# Antibody variants against a Microbulbifer monooxygenase

The target is the antibiotic biosynthesis monooxygenase from Microbulbifer.

Target sequence: MIYVLIEREIALDLESTYEEAARRLLTNAYQTTGFVDGHTYTEMGNPLRRFTMSRWKSILHWQHWYDSEERRDQMAQLAPMLAHEEKITILEDASTVASGQPRPASVVTG

Starting antibody Fv, with VH and VL each numbered sequentially: VH: QVQLVQSGAEVKKPGSSVKVSCKASGYTFTKYLIHWVRQAPGQGLEWIGVIGVGYDVAAYNQKFKGRATITADKSTSTAYMELSSLRSEDTAVYYCARLDISASVATEEDFVWGQGTLVTVSS VL: QIQLTQSPSSLSASVGDRVTITCSASSSVYSVYWYQQKPGKAPKAWIYKTSNLLSGVPSRFSGSGSGTDYTLTISSLQPEDFATYYCQQFSSKPYTFGGGTKVEIK

This is the structural model for those sequences.
Amino acid sequence: MIYVLIEREIALDLESTYEEAARRLLTNAYQTTGFVDGHTYTEMGNPLRRFTMSRWKSILHWQHWYDSEERRDQMAQLAPMLAHEEKITILEDASTVASGQPRPASVVTG
Amino acid sequence: QVQLVQSGAEVKKPGSSVKVSCKASGYTFTKYLIHWVRQAPGQGLEWIGVIGVGYDVAAYNQKFKGRATITADKSTSTAYMELSSLRSEDTAVYYCARLDISASVATEEDFVWGQGTLVTVSS
Amino acid sequence: QIQLTQSPSSLSASVGDRVTITCSASSSVYSVYWYQQKPGKAPKAWIYKTSNLLSGVPSRFSGSGSGTDYTLTISSLQPEDFATYYCQQFSSKPYTFGGGTKVEIK
Repeated sequence: MIYVLIEREIALDLESTYEEAARRLLTNAYQTTGFVDGHTYTEMGNPLRRFTMSRWKSILHWQHWYDSEERRDQMAQLAPMLAHEEKITILEDASTVASGQPRPASVVTG
Repeated sequence: QVQLVQSGAEVKKPGSSVKVSCKASGYTFTKYLIHWVRQAPGQGLEWIGVIGVGYDVAAYNQKFKGRATITADKSTSTAYMELSSLRSEDTAVYYCARLDISASVATEEDFVWGQGTLVTVSS
Repeated sequence: QIQLTQSPSSLSASVGDRVTITCSASSSVYSVYWYQQKPGKAPKAWIYKTSNLLSGVPSRFSGSGSGTDYTLTISSLQPEDFATYYCQQFSSKPYTFGGGTKVEIK
């Protein structure tokens, strides 16, 4: 089980268009093998900052989604709505390190 | 194969406007971005803006905001860049480009440039 | 906006020389993209995501870097490498280019 945190900043006056596009992206991810769930948040007092936390069964399932043509086509359409390139952080449960079996390094995403 | 074919060279007077076209072929126009970039004679490359054709959303370099307008016509697979209130320093070659940075492994089709359109602004 | 400063602005070198071009960002970027432009032609993508060569790019070219400091290296300069090289970032709008590095063969 891994967690993927995605941070985005929406360009001014594009919140509703972004929300529609992001909702479609998350819906497609939900239908992908290895997707468990996902939630979207805003920073309190800064509604243009958006965070998506998703759970995936493994890093390989995430990587297959990330590299999929479907995701890339949808992300190409989000790019003009963003002030900056999104930041992706791949997380594991801290107790996984305590299991005594080191995890491989996370796959770098661009 | 992916191609971007631009409209021909233009000579304009100061204070007028120019609209450059960029016809796309060989791919699904609504799935990709079109960037606009200019290059003044003997100078470097300057990013003007981008349009996401699917959602019809454009973003601009603030230097050009208020003067540049980027649009797309899905029915003809053609993008447009209009620059108003022209000055002599707007003399440049204007390029459209498909610059797809989302692929983890890119091909030549992810980075395709139009042939360029020379816009000359002179009295 | 993020400024990209390329160094040197021009250079002249002999065939077989090792050439290094730098691209320095005013704030951290995720990656840079390199273009080769020959006179009278549109730019051509050369290196994507800092270090990956486009198909058909000779293996004498390499890219590296992270954060604010990026390089393009030609391990053994060839006559066909005469061109101007530009870096570009896509981390923050506007998607700025470096000022270019003109490479001339002696």

All structures and outcomes described here are computed rather than measured, and real binding may differ.

1. With T to K at VH position 30 and G to K at VH position 52, predicted affinity falls sharply. In the starting design, the VH T30 backbone hydrogen-bonds to target Q77, and VH G52 grazes target Q77 and P80. The variant cannot be placed reliably on the target. A lysine may not fit where glycine sits so close to the helix, but the edits are not tested separately.

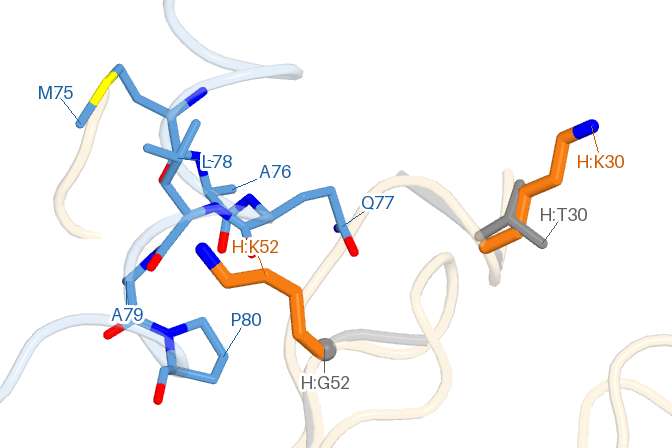
VH T30K and G52K laid onto the starting pose near target A76, Q77 and P80, with old side chains gray, new ones orange and target residues blue. Each close-up shows one of several predicted models, with close polar atoms joined by dashes; the text counts only contacts that most of the models share.

2. S to W at VH position 104 and V to Q at VH position 105, set against the starting design, leave the predicted advantage with the start. In CDR-H3, VH S104 hydrogen-bonds to target D67, while VH V105 makes no lasting contact. The variant's binding geometry is uncertain, though trading a small hydroxyl for a bulky ring plausibly disrupts that bond.

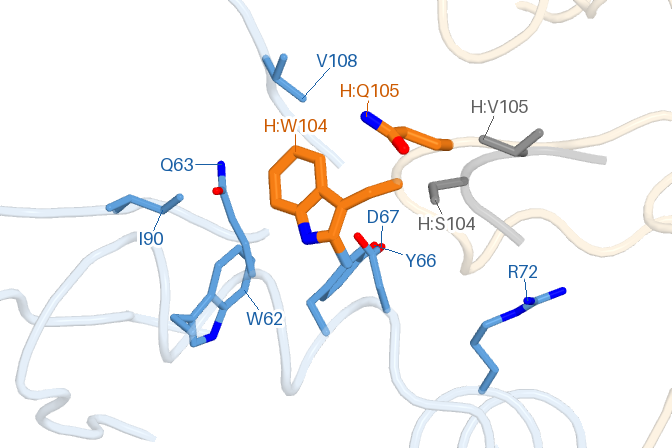
VH S104W and V105Q near target Y66, D67 and R72.

3. The edit Y to L at VH position 55 appears to help predicted binding, and it is carried forward. The CDR-H2 tyrosine lies against target T17, A21, Q77 and M81 and hydrogen-bonds to target R24. Leucine touches less, but packs against target Q77 and adds a backbone hydrogen bond to it. Elsewhere, the VH S102 backbone gains a bond to target R71, and VH V57 leaves target L14. The smaller side chain may let the loop backbone settle against the helix.

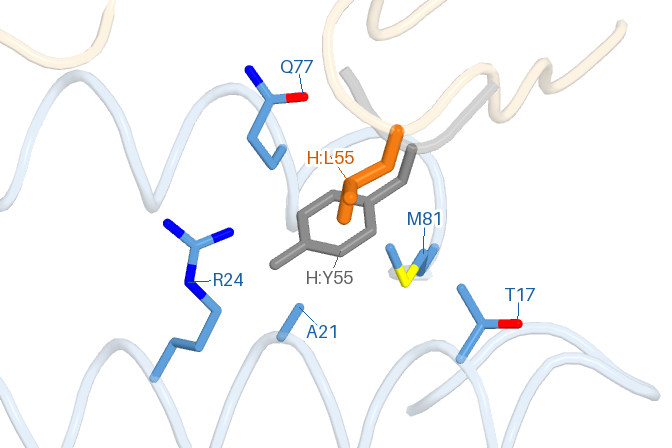
VH Y55L among target T17, A21, R24, Q77 and M81.

4. Once L to D at VH position 33 and S to M at VH position 102 are introduced, the antibody is predicted to bind far more weakly than the best design so far. Beforehand, VH L33 rests on target A76 and P80, and the VH S102 backbone bonds to target R71. No dependable pose emerges afterwards. Burying a charge against nonpolar residues is a possible cost, although methionine may also contribute.

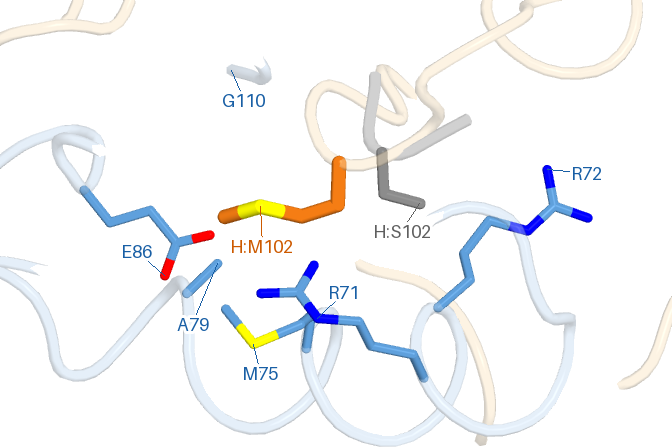
VH S102M near target R71, R72 and M75.

5. With G to S at VH position 52 and L to Y at VH position 55, modelled affinity drops steeply. The tyrosine reverses step 3, removing the leucine that packs against and bonds to target Q77. Serine adds a side chain where VH G52 skims target A76, Q77 and P80. Crowding there would be consistent with step 1, but the complex is too uncertain to show it.

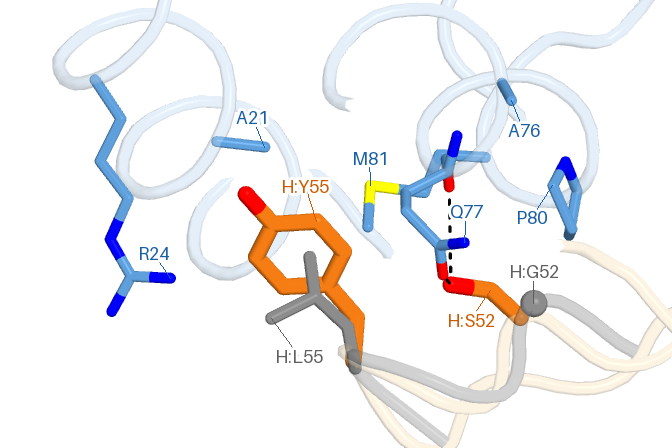
VH G52S and L55Y near target R24, Q77, P80 and M81.

6. L to A at VH position 33 and Y to R at VL position 30, compared with the best design so far, give the variant the predicted advantage, and both are kept. VL Y30 packs against target E85; arginine retains this, reaches target K87 and hydrogen-bonds to the target E86 backbone. A positive side chain should suit these acidic loop residues. VH A33 only brushes target A76, giving up leucine's packing on target A76 and P80. Meanwhile, VH V50 replaces VH V57 against target P80, and VH S102 meets target R72. Neither edit can be credited alone.

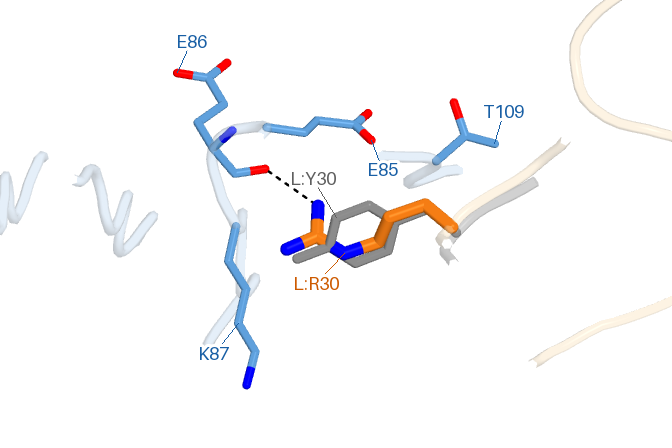
VL Y30R beside target E85, E86 and K87.

7. Together, S to A at VH position 104 and K to E at VL position 93 appear to hurt predicted binding severely. Alanine lacks the hydroxyl with which VH S104 bonds to target D67. VL K93 lies on target P80 and bonds to the backbone of target A79, L82 and A83, whereas a glutamate side chain cannot donate hydrogen bonds to carbonyls. Either loss could matter, and the variant's placement is unresolved.

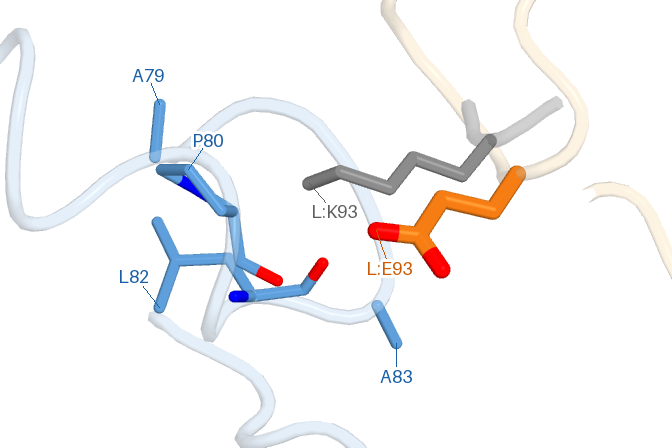
VL K93E beside target A79, P80, L82 and A83.

8. Once V to Q at VH position 105 and S to L at VL position 92 are made, the antibody is expected to be a much weaker binder. VL S92 hydrogen-bonds to target H84, whereas leucine merely rests against it. VH Q105 grazes target R72, where valine has no stable contact. The lost bond is a plausible cause, but the glutamine also features in step 2 and may share responsibility.

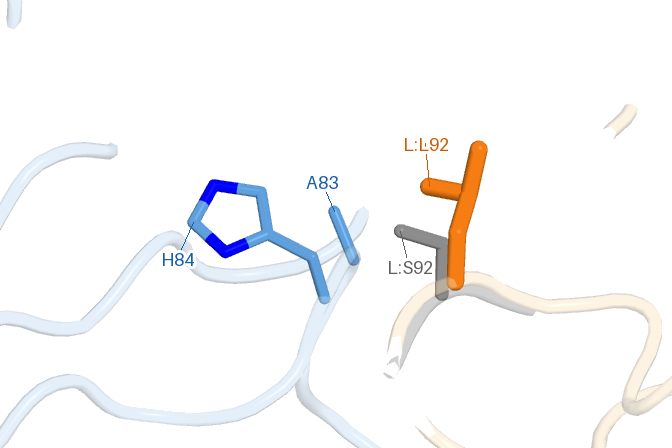
VL S92L beside target A83 and H84.

9. With S to H at VL position 91, computed affinity falls. Histidine preserves serine's backbone-to-backbone hydrogen bond with target E85 and adds a side-chain bond to the same residue. The contacts therefore do not explain the loss, and an added hydrogen bond is no guarantee of improvement.

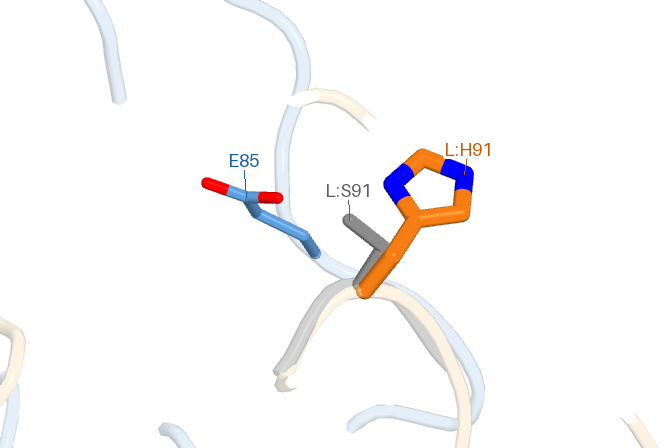
VL S91H beside target E85.

10. L to I at VH position 55 and S to N at VH position 104, weighed against the best design so far, put the variant at a large predicted disadvantage. In that design, VH L55 contacts target A21 and Q77, and VH S104 bonds to target D67. The new contacts cannot be assigned with confidence. Isoleucine's branching near the backbone, or asparagine's longer reach, may upset the local geometry.

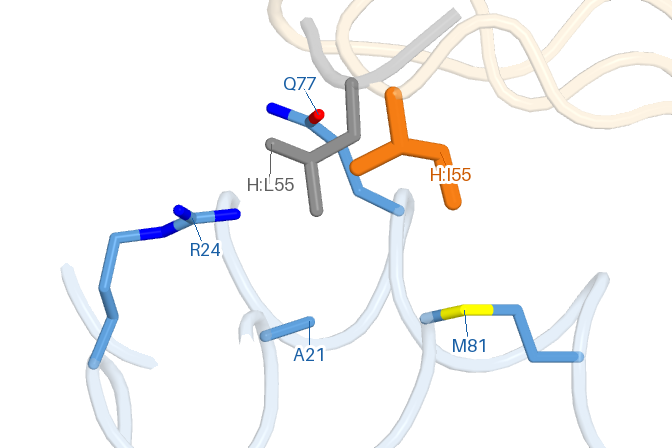
VH L55I among target A21, R24, Q77 and M81.

11. The pairing of G to P at VH position 54 with S to R at VH position 102 seems to hurt modelled binding. Proline packs against target A76 and Q77 but has no amide hydrogen, and glycine's backbone bond to target Q77 disappears. So do those from VH T30 and VH L55, along with VH V50's packing on target P80. Arginine exchanges serine's backbone bond to target R71 for glancing contact with target R72, M75 and A76. The new packing apparently fails to repay these losses.

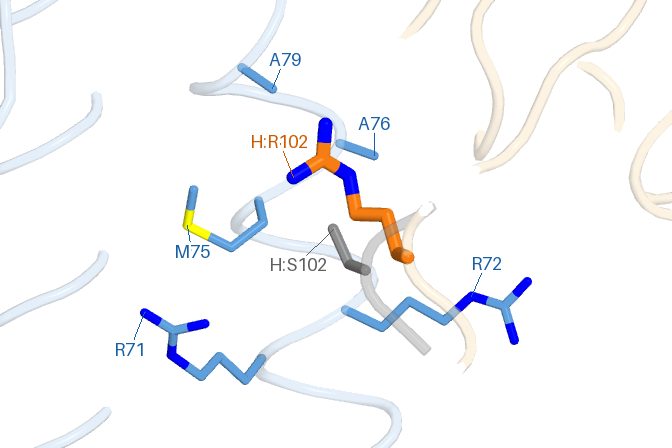
VH S102R near target R71, R72, M75 and A76.

12. Once A to L at VH position 59 is introduced, the antibody becomes a weaker binder in the prediction. Alanine just reaches target P80, while leucine packs against target A11. VH Y32 gains contact with target A76, and VH L55 with target T17 and M81. However, VH V50 leaves target P80, and VH G54 and VH L55 lose their backbone bonds to target Q77, suggesting that the added bulk displaces CDR-H2.

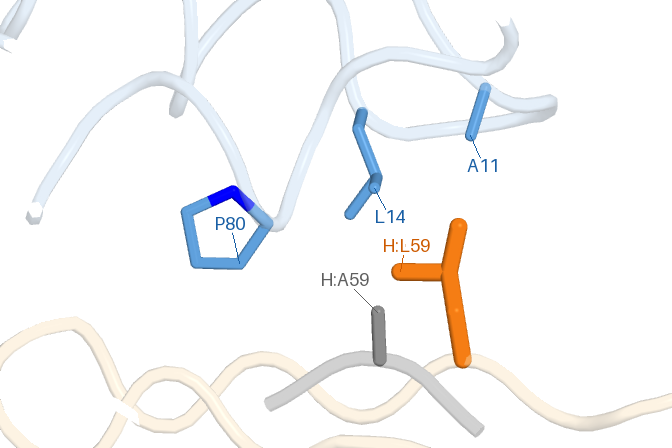
VH A59L near target A11, L14 and P80.

13. With I to M at VH position 34 and A to L at VH position 106, predicted affinity rises, and both edits are retained. Neither position contacts the target consistently, before or after. VH S104 does gain a backbone hydrogen bond to target D67, so one or both edits may act indirectly by adjusting the shape of CDR-H3.

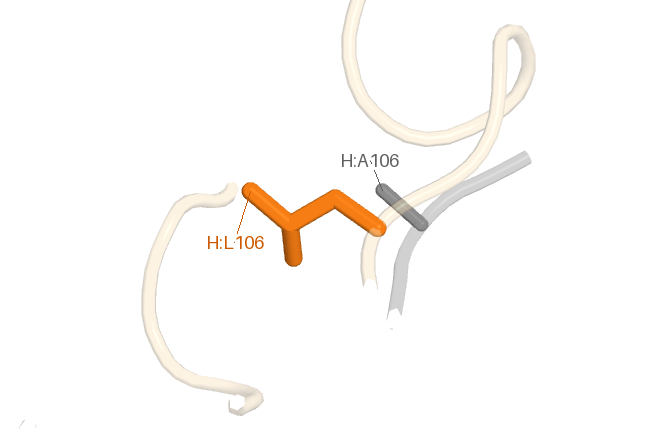
VH A106L, with no target residue close enough to be drawn.

14. L to W at VH position 55, set against the best design so far, leaves the predicted advantage with leucine. Tryptophan extends the packing from target A21, Q77 and M81 to target T17, E20 and R24, and new polar contacts form elsewhere with target D73 and A76. Yet the backbone bonds from VH positions 30, 54 and 55 to target Q77 vanish, as does VH V50's contact with target P80. As with tyrosine, a large ring may keep the backbone from seating closely.

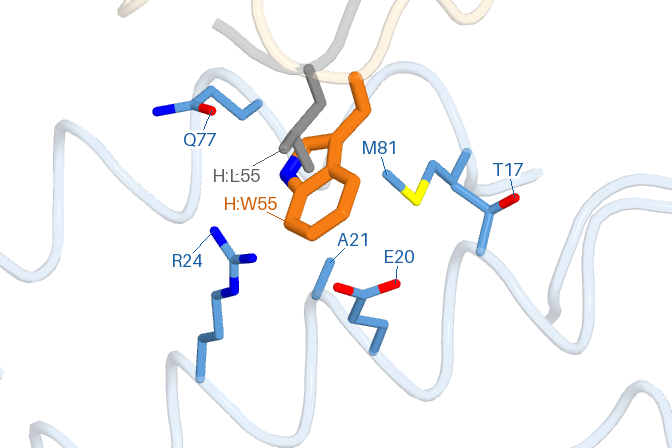
VH L55W among target T17, E20, A21, R24, Q77 and M81.

15. The edit S to I at VH position 102 seems neutral for predicted binding and is not carried forward. Isoleucine trades serine's backbone bond to target R71 for packing against target R72, M75 and A76. VH K31 gains a backbone bond to target R72 and a salt bridge to target D73. These gains may be offset by losing the VH D110 salt bridge to target R72, the VH S104 backbone bond to target D67 and VH V50's packing on target P80.

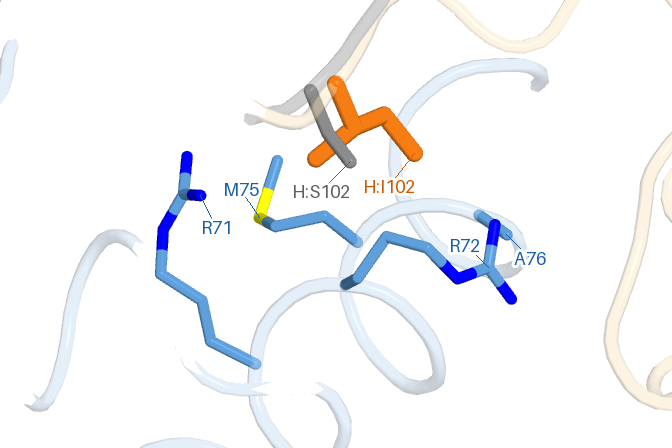
VH S102I near target R71, R72, M75 and A76.

The best design overall is that of step 13, which carries A33, M34, L55 and L106 in VH and R30 in VL. It is predicted to bind far better than the start, and its interface is modelled with confidence.

Final sequence: VH: QVQLVQSGAEVKKPGSSVKVSCKASGYTFTKYAMHWVRQAPGQGLEWIGVIGVGLDVAAYNQKFKGRATITADKSTSTAYMELSSLRSEDTAVYYCARLDISASVLTEEDFVWGQGTLVTVSS VL: QIQLTQSPSSLSASVGDRVTITCSASSSVRSVYWYQQKPGKAPKAWIYKTSNLLSGVPSRFSGSGSGTDYTLTISSLQPEDFATYYCQQFSSKPYTFGGGTKVEIK

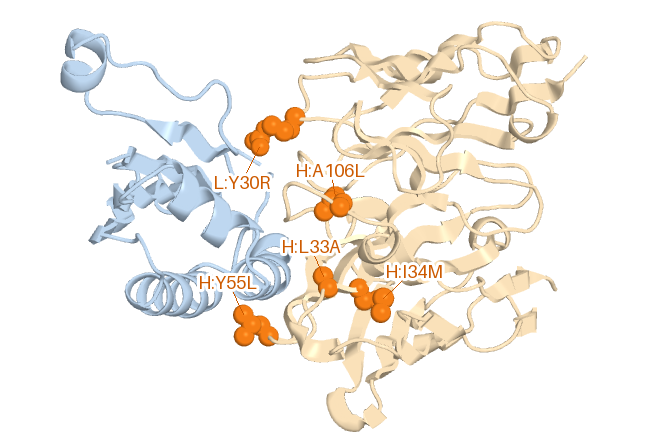
The final complex, with the target pale blue, the antibody pale orange and side chains that differ from the start as orange spheres.

The predictions favor a binder that brings the backbone of VH T30, G54 and L55 within hydrogen-bonding reach of target Q77. Leucine suits VH position 55 better than tyrosine or tryptophan, and small residues appear preferable at VH positions 52, 54 and 59. Modest nonpolar side chains complete this patch, with VH V50 on target P80 and VH V57 on target L14 and M81.

Around it, the predictions favor polar partners: a small hydroxyl at VH position 104 for target D67, and acidic VH D100 and D110 for target R72. VH position 102 accepts serine or isoleucine. In VL, the preferred design pairs basic R30 and the S91 backbone with target E85, S92 with target H84, and K93 with the backbone of target A79, L82 and A83. Several of these preferences rest on paired edits or modelled contacts alone. The changes to avoid are those that remove these polar groups, or that enlarge the contact surface at the expense of the backbone bonds to target Q77.